Designing a minibinder against GDP-L-fucose synthase

A methionine sits where helix meets strand on this surface of GDP-L-fucose synthase from Pseudomonadota. The starting design, a 69-residue minibinder, reaches it while laying a helix against the target's helix and pairing a strand with the target's strand. All structures and binding outcomes here are computer predictions, not measurements.

Target: MKSYNRQYDTDFRSVMPTNLYGPHDNFHSQNSHVIPALLRRFHEAKLNHESQVEIWGSGNARREFLHVDDLAQACLFVMQQDKAHYQTQTKSMLSHLNVGTGQEVSIRELAETIKAVTAFPGALIFDSSKPDGTPRKLLDVSKLNGLGWQAKISLEAGLRDTYQWFVAHDDVRL

Starting binder: MEDDDDEKAVMVLILLALRLANGPWGAHIVLERKKDDDDDDDDDDEVEIRAYYSDDDGDKPFEVFKLKR

Predicted structure:
Amino acid sequence: MKSYNRQYDTDFRSVMPTNLYGPHDNFHSQNSHVIPALLRRFHEAKLNHESQVEIWGSGNARREFLHVDDLAQACLFVMQQDKAHYQTQTKSMLSHLNVGTGQEVSIRELAETIKAVTAFPGALIFDSSKPDGTPRKLLDVSKLNGLGWQAKISLEAGLRDTYQWFVAHDDVRL
Amino acid sequence: MEDDDDEKAVMVLILLALRLANGPWGAHIVLERKKDDDDDDDDDDEVEIRAYYSDDDGDKPFEVFKLKR
């Protein structure tokens, strides 16, 4: 094995995640984080016996969401790759790997899944007079997939996990 | 997750991922595998995990963890 001066031979591996969600999310602090906002909104609507939940926008905007446990597993996977294998997908040690699911969902699909997860029995309506929010691109995950890793937590399973955490921490206040 | 060392690393990474989930757009993680050879024979003994917000004025991580393997 050739010995290099370690100050010239550092091994940096950068990962850039897509939109993240999961347990311990801040259900209060950002209006643009749709998952914690919707989970709280549907939960409260259920507890308050509301007949409907209104969602801003047409429901047609599409987003990619990655569970925080999958990001952690991806990072562990990346840490464990030997350098030669890692470099088959990263020609420079300064380039990053995107971490995502490679799949996107509409806000309508997301809201319908959250309605099911929370067991909210009322109607779901969309107010298309309100903006759909900023467009977001699906990340290109081909480099990480080429190394042999893919996200494993489905959106429904991840939302159930996140909702159970939210419910169990009854002092999650606005 | 296959062993206790991997579980410890995953727990740290979950905590960082939660910080990123509540952070600004463009937040990211850098993983570094190195060790100073002055006091140690094994270059694989330490992994450094650094988390960054993309809109920091400097190139300073908001969190650093060092893990021994």
């Amino acid at each position: 094995m050739k010995s290099y001066n370690r100050q010239y031979d550092t091994d940096f591996r950068s990962v850039m995640p897509t939109n993240l969600y999961g347990p311990h999310d801040n259900f209060h602090s950002q209006n643009s984080h749709v998952i914690p906002a919707l989970l709280r909104r549907f939960h409260e609507a259920k507890l308050n016996h509301e007949s409907q939940v209104e969602i801003w926008g047409s429901g047609n905007a599409r987003r990619e969401f990655l569970h925080v446990d999958d990001l952690a597993q991806a990072c562990l996977f990346v840490m464990q790759q030997d350098k030669a294998h890692y470099q088959t997908q990263t020609k420079s040690m300064l380039s990053h790997l995107n971490v995502g699911t490679g799949q996107e969902v509409s806000i309508r699909e997301l809201a319908e899944t959250i309605k099911a997860v929370t067991a909210f029995p009322g109607a779901l309506i969309f107010d298309s007079s309100k903006p759909d929010g900023t467009p977001r691109k699906l990340l290109d995950v081909s480099k990480l997939n080429g190394l042999g890793w893919q996200a494993k937590i489905s959106l429904e399973a991840g939302l159930r996990d996140t909702y159970q955490w939210f419910v169990a921490h009854d002092d999650v206040r606005l | 997750m296959e062993d206790d060392d991997d579980e410890k690393a995953v727990m740290v990474l979950i905590l960082l991922a939660l910080r990123l989930a509540n952070g600004p757009w463009g937040a990211h993680i850098v993983l570094e595998r190195k060790k100073d050879d002055d006091d140690d024979d094994d270059d694989d003994d330490e992994v450094e995990i650094r988390a960054y917000y993309s809109d920091d004025d400097g190139d300073k991580p908001f969190e650093v963890f060092k893990l021994k393997r």

Each step mutates the parent sequence, the best design so far, which stays in place unless beaten. Residues belong to the binder unless labelled as the target's.

Problem 1. Is Ala17Ile + His28Lys predicted to outperform the parent sequence? Helical Ala17 rests against target Val68 and Leu71, and strand residue His28 against target Met16.

Solution. No, it underperforms. Both replacements keep those partners, but Leu18, Leu20 and Ala21 lose contacts. The bulkier isoleucine may push the helix outward.

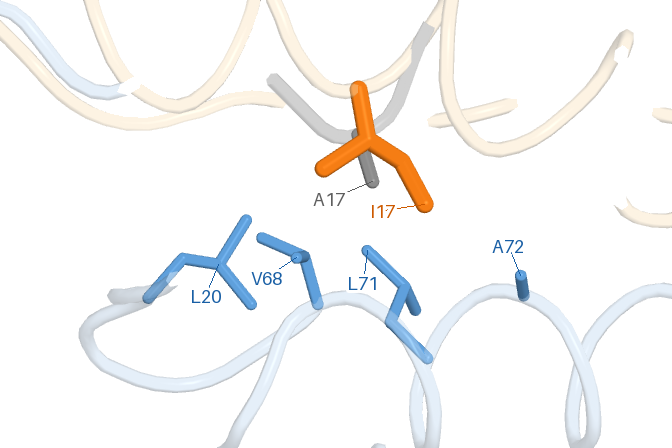
Ala17Ile near target Val68 and Leu71, with the old side chain gray, the new one orange and target residues blue. These views use one predicted model apiece and draw its polar contacts as dashes; the description keeps to bonds found in a majority of the models.

Problem 2. How does Asp6Tyr + Ile29Val affect predicted binding strength? Helical Asp6 touches target Leu76 and hydrogen-bonds to target Gln80; Ile29 pairs backbones with target Val15.

Solution. It decreases. Val29 preserves the pairing and Tyr6 still meets target Leu76, but the bond to target Gln80 disappears, a possible cause.

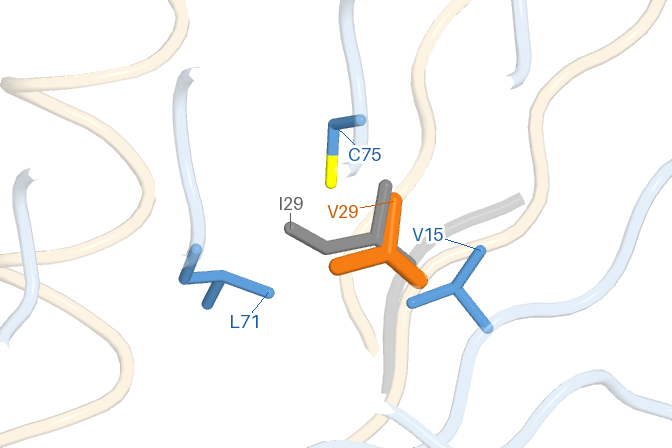
Ile29Val near target Val15, Leu71 and Cys75.

Problem 3. Is the binder expected to bind better with Ala21Phe + Glu32Trp? Helical Ala21 touches target Leu20 and makes a backbone hydrogen bond to target His33; strand residue Glu32 lies against target Phe12.

Solution. No, much worse. No reliable binding arrangement emerges. Either rigid aromatic side chain could be hard to accommodate.

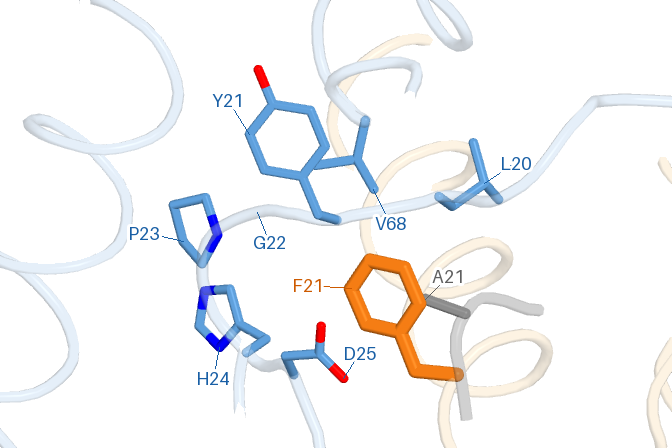
Ala21Phe beside the target loop from Leu20 to Asp25.

Problem 4. Does Lys34Phe + Asp36Glu beat the parent sequence in predicted binding? Neither strand residue Lys34 nor loop residue Asp36 holds a consistent target contact.

Solution. No, it falls far short. Phe34 reaches target Arg6 and Thr10, while Glu36 stays free. Across the binder, Asp6 loses target Leu76 and Leu20 loses target Pro17, which may outweigh the peripheral gain.

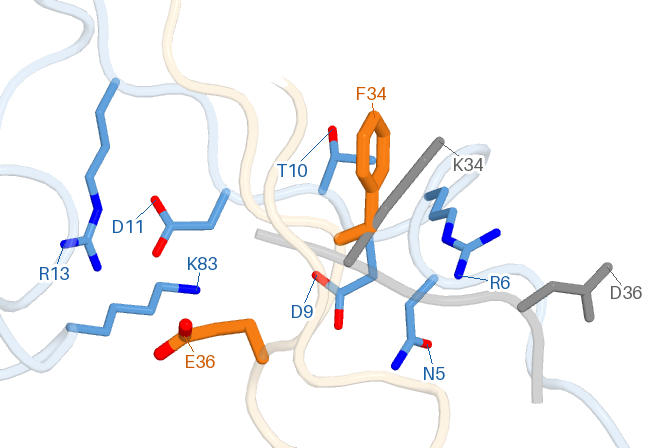
Lys34Phe + Asp36Glu near target Arg6, Thr10 and Asp11.

Problem 5. What does Ala17Thr + Glu32Leu do to modelled binding strength? Ala17 contacts target Val68 and Leu71, and Glu32 contacts target Phe12.

Solution. It drops sharply. Leu32 adds target Thr10, but the binder shifts and Thr17 loses its hold. A polar, branched side chain probably suits that hydrophobic patch poorly.

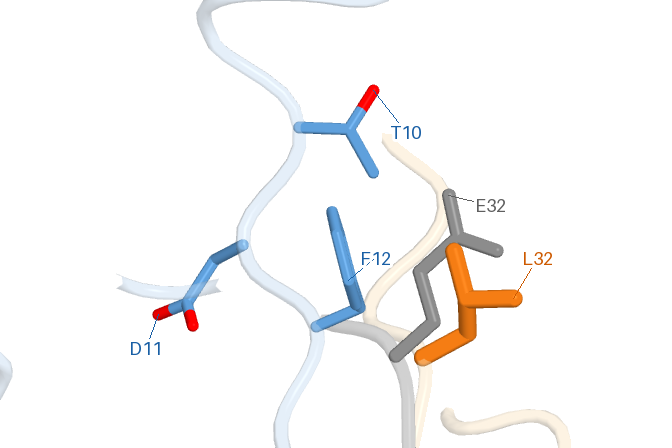
Glu32Leu near target Thr10, Asp11 and Phe12.

Problem 6. Does predicted binding improve with Leu20Phe + Asp36His? Helical Leu20 leans on target Pro17; Asp36 has no regular partner.

Solution. No, it worsens. Phe20 trades target Pro17 for target Leu20, and His36 finds no partner. The ring may fit less well than leucine.

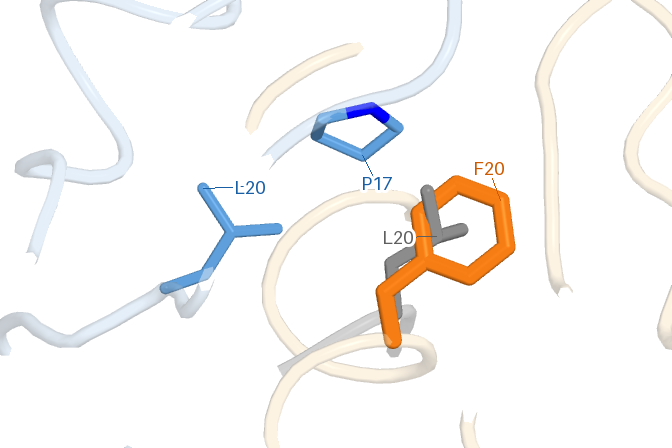
Leu20Phe near target Pro17 and Leu20.

Problem 7. Is Ala17Lys + Asp37Glu expected to outperform the parent sequence? Ala17 faces target Val68 and Leu71; loop residue Asp37 makes no lasting contact.

Solution. No, it underperforms. The binder moves, and Lys17 keeps target Val68 but swaps target Leu71 for target His24. Glu37 remains unengaged. Other helix contacts vanish, suggesting that the long, charged lysine unseats the helix.

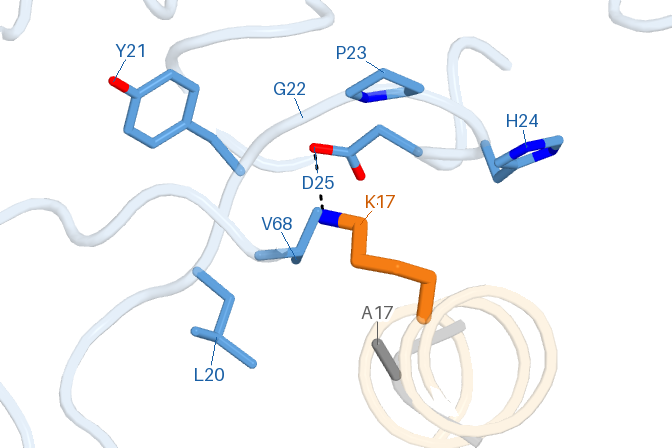
Ala17Lys near target His24 and Val68, with the old binder superimposed on the new pose.

Problem 8. What is the computed impact of Ala21Val + Leu31Asp on binding? Ala21 meets target Leu20 and His33. Leu31 pairs backbones with target Arg13 and nestles against target Cys75, Val78 and Met79.

Solution. Binding weakens greatly, leaving no dependable pose. Burying aspartate among nonpolar side chains is likely costly, though valine, a poor helix former, may contribute.

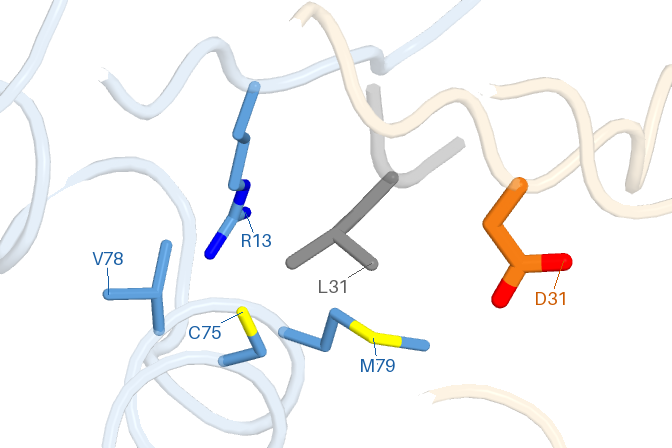
Leu31Asp near target Arg13, Cys75, Val78 and Met79.

Problem 9. Is binding predicted to be better with Ile29Val + Lys34Phe? Ile29 pairs with target Val15; Lys34 has no settled contact.

Solution. No, worse. Val29 keeps the pairing and also presses against target Val15, while Phe34 makes no lasting contact this time. Contacts elsewhere come and go without clearly explaining the decline.

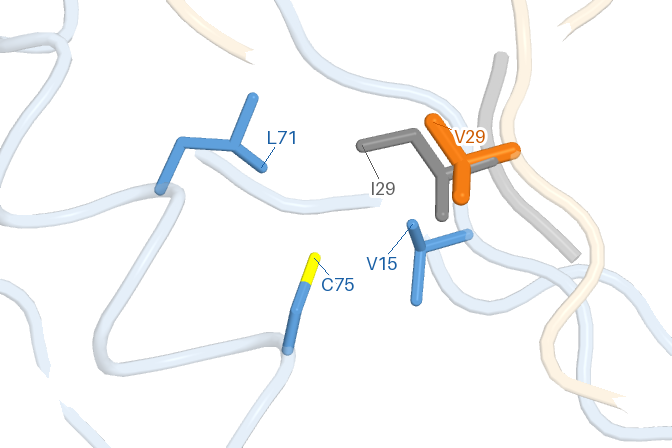
Ile29Val beside target Val15, Leu71 and Cys75.

Problem 10. Does Asn22Arg + Lys34Arg outperform the parent sequence in modelled binding? Asn22, at the helix's end, only grazes target Asp25, Asn26 and His33; Lys34 is unengaged.

Solution. Yes, and both mutations carry forward. Arg22 hydrogen-bonds to the backbone of target His24, while Arg34 finds no regular partner. Ile14 gains target Ala72 and His28 gains target His96. Arginine's reach and hydrogen-bond donors plausibly suit this polar loop, although neither mutation is tried alone.

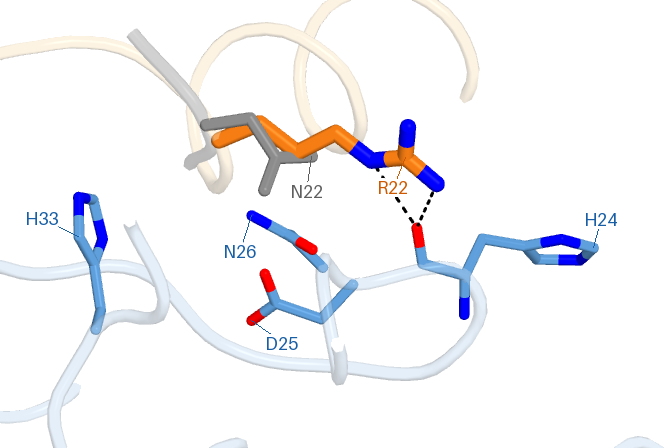
Asn22Arg near target His24, Asp25, Asn26 and His33.

Problem 11. How does predicted binding strength respond to Arg22Leu + Asp55Tyr? Arg22 bonds to the backbone of target His24; loop residue Asp55 brushes target Met16 and His96.

Solution. It falls steeply. Leu22 merely skims target His33, and Tyr55 holds no contact. Leucine's side chain cannot donate the hydrogen bond, a likely part of the loss.

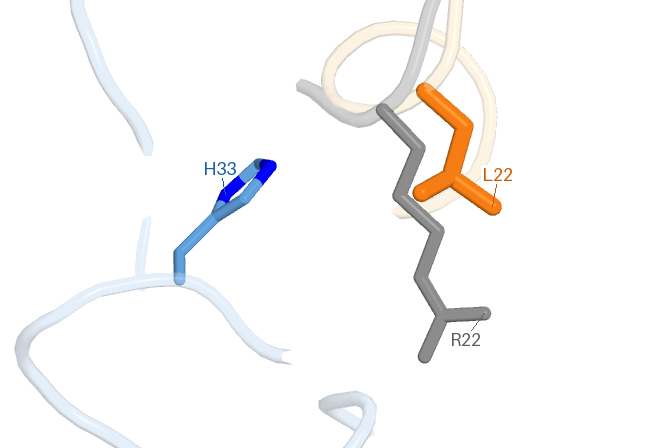
Arg22Leu near target His33, with the old binder superimposed on the new pose.

Problem 12. Is the binder expected to bind better with Gly23Ala + Ala27Gly? Loop residue Gly23 lightly touches target His33, and strand residue Ala27 grazes target Met16 and Pro17.

Solution. Yes, better, and this becomes the parent sequence. Ala23 makes a backbone hydrogen bond to target His33, Gly27 skims target Pro17, and Arg22 gains target Asp25, although Leu20 and Trp25 lose contacts. Moving the flexible glycine may help the turn settle. The new bond alone is not enough, since Gly23 also forms it in steps 5 and 9.

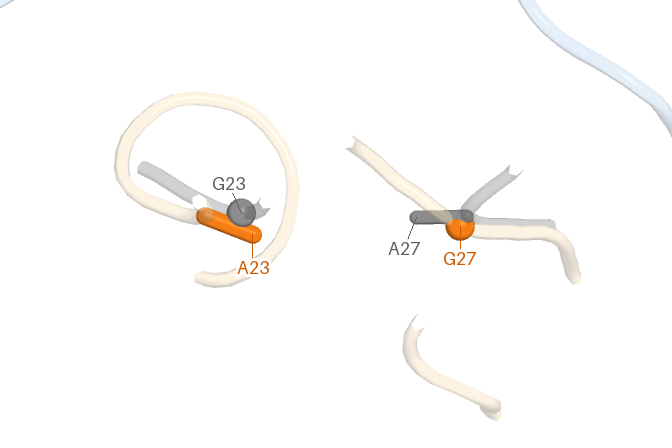
Ala27Gly + Gly23Ala, with no target residue close enough to draw.

Problem 13. Is Arg22Phe + Leu31Asn predicted to outperform the parent sequence? Arg22 engages target His24 and Asp25; Leu31 sits against target Cys75, Val78 and Met79.

Solution. No, it underperforms badly, with no trustworthy pose. A nonpolar ring at the polar loop and a polar amide in the hydrophobic pocket both look mismatched.

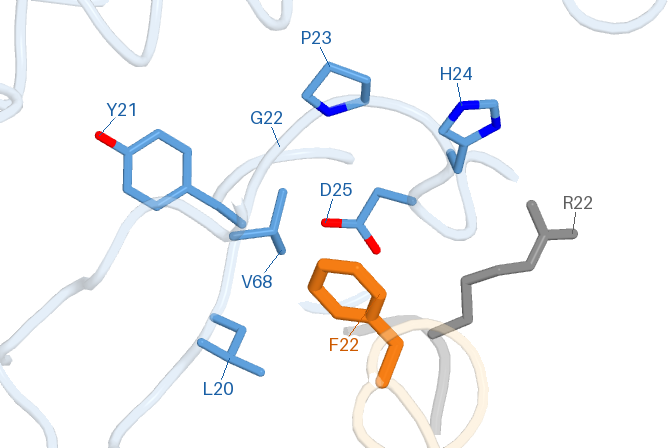
Arg22Phe beside the target loop from Leu20 to Asp25.

Problem 14. What is the expected effect of Leu31Asp + Arg33Tyr on binding strength? Leu31 occupies the hydrophobic pocket. Arg33 pairs backbones with target Asp11 and bonds to the backbone of target Met79 and Gln81, but lies near the like-charged target Arg13.

Solution. It decreases greatly, and the binder cannot be placed reliably. Any relief of charge repulsion is probably outweighed by burying aspartate or giving up arginine's hydrogen bonds.

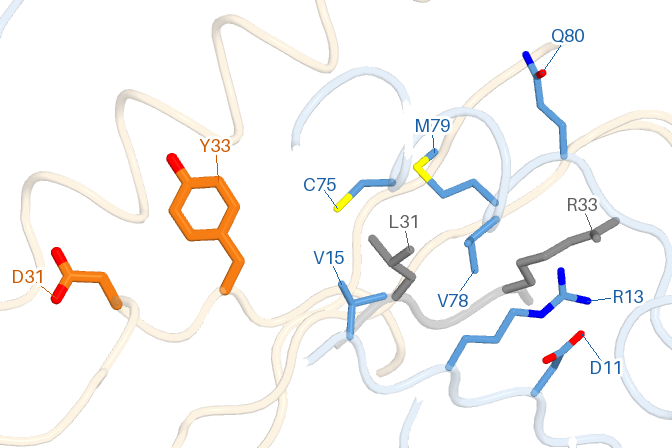
Arg33Tyr + Leu31Asp near target Asp11, Arg13 and Met79, with the variant superimposed on the earlier pose.

Problem 15. Does modelled binding improve with Ala21Met + His28Phe? Ala21 meets target Leu20 and His33; His28 touches target Met16.

Solution. No, it is about the same, so the parent sequence stays. Both keep their partners, and Met21 adds target Tyr21, Gly22, Asp25 and Val68. Flexible methionine apparently fits, but Arg22 loses target Asp25, perhaps offsetting the gain.

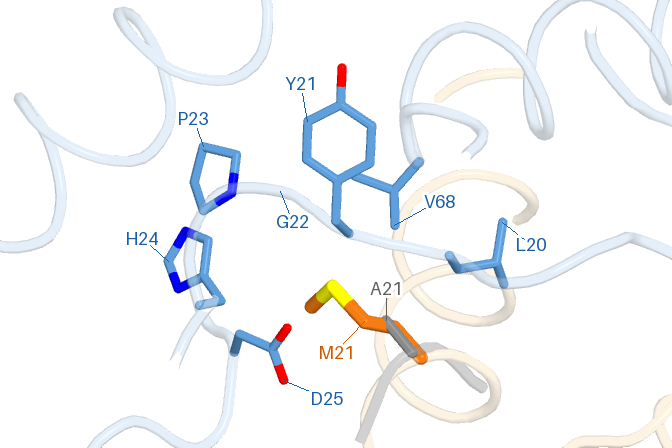
Ala21Met near target Leu20, Tyr21, Asp25 and Val68.

Problem 16. Does Ala17Glu + Arg50Phe beat the parent sequence in computed binding? Ala17 lies against target Val68 and Leu71; Arg50, on the second strand, just brushes target Phe12.

Solution. No, it trails far behind, without a credible pose. A charge against the hydrophobic patch is the likelier culprit, consistent with the other replacements of Ala17.

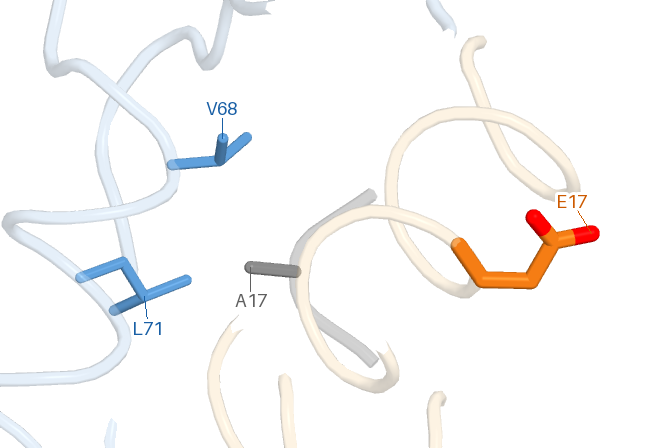
Ala17Glu near target Val68 and Leu71, with the variant superimposed on the earlier pose.

Problem 17. How do Arg22Ile + Arg69Phe change predicted binding strength? Arg22 engages target His24 and Asp25; terminal Arg69 grazes target Met79 and Gln80.

Solution. It declines sharply, and no convincing arrangement remains. As in steps 11 and 13, a hydrophobic residue 22 probably cannot replace arginine's polar interaction.

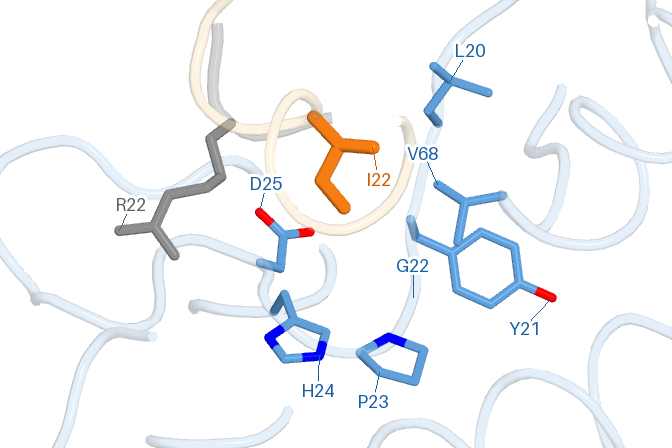
Arg22Ile beside the target loop from Leu20 to Asp25.

The best design comes from step 12 and carries Asn22Arg + Gly23Ala + Ala27Gly + Lys34Arg. It is predicted to bind far better than the start, with a confidently modelled interface.

Final binder: MEDDDDEKAVMVLILLALRLARAPWGGHIVLERRKDDDDDDDDDDEVEIRAYYSDDDGDKPFEVFKLKR

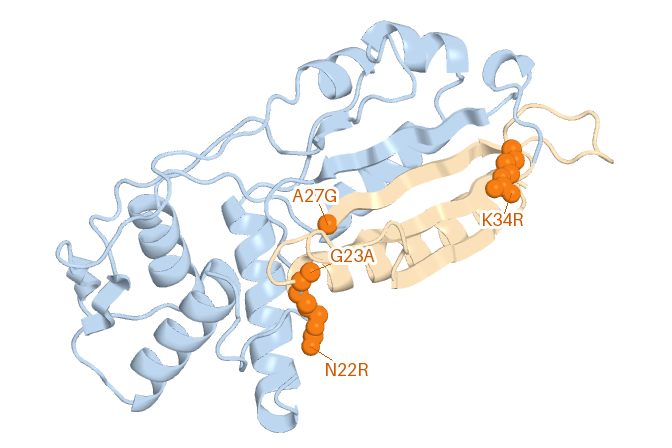
The final complex, with the target pale blue, the binder pale orange and side chains that differ from the start as orange spheres.

The predictions favor a hydrophobic center with polar edges, though paired mutations leave individual contributions uncertain. On the helix, they favor small Ala17 against target Val68 and Leu71, flanked by nonpolar Leu13 and Leu18, with Asp6 bonding to target Gln80. On the strand, Ile29, Leu31 and Arg33 pair with the target's backbone, while Leu31 supplies a hydrophobic side chain for target Cys75, Val78 and Met79. At the target's His24 loop, they favor the long hydrogen-bond donor Arg22, followed by a turn with Ala23 and Gly27. Position 21 accepts alanine or, alongside Phe28, methionine.

The predictions argue against larger or polar residues at 17, polar residues at 31, hydrophobic residues at 22 and phenylalanine at 34. Extra contacts alone do not ensure better predicted binding.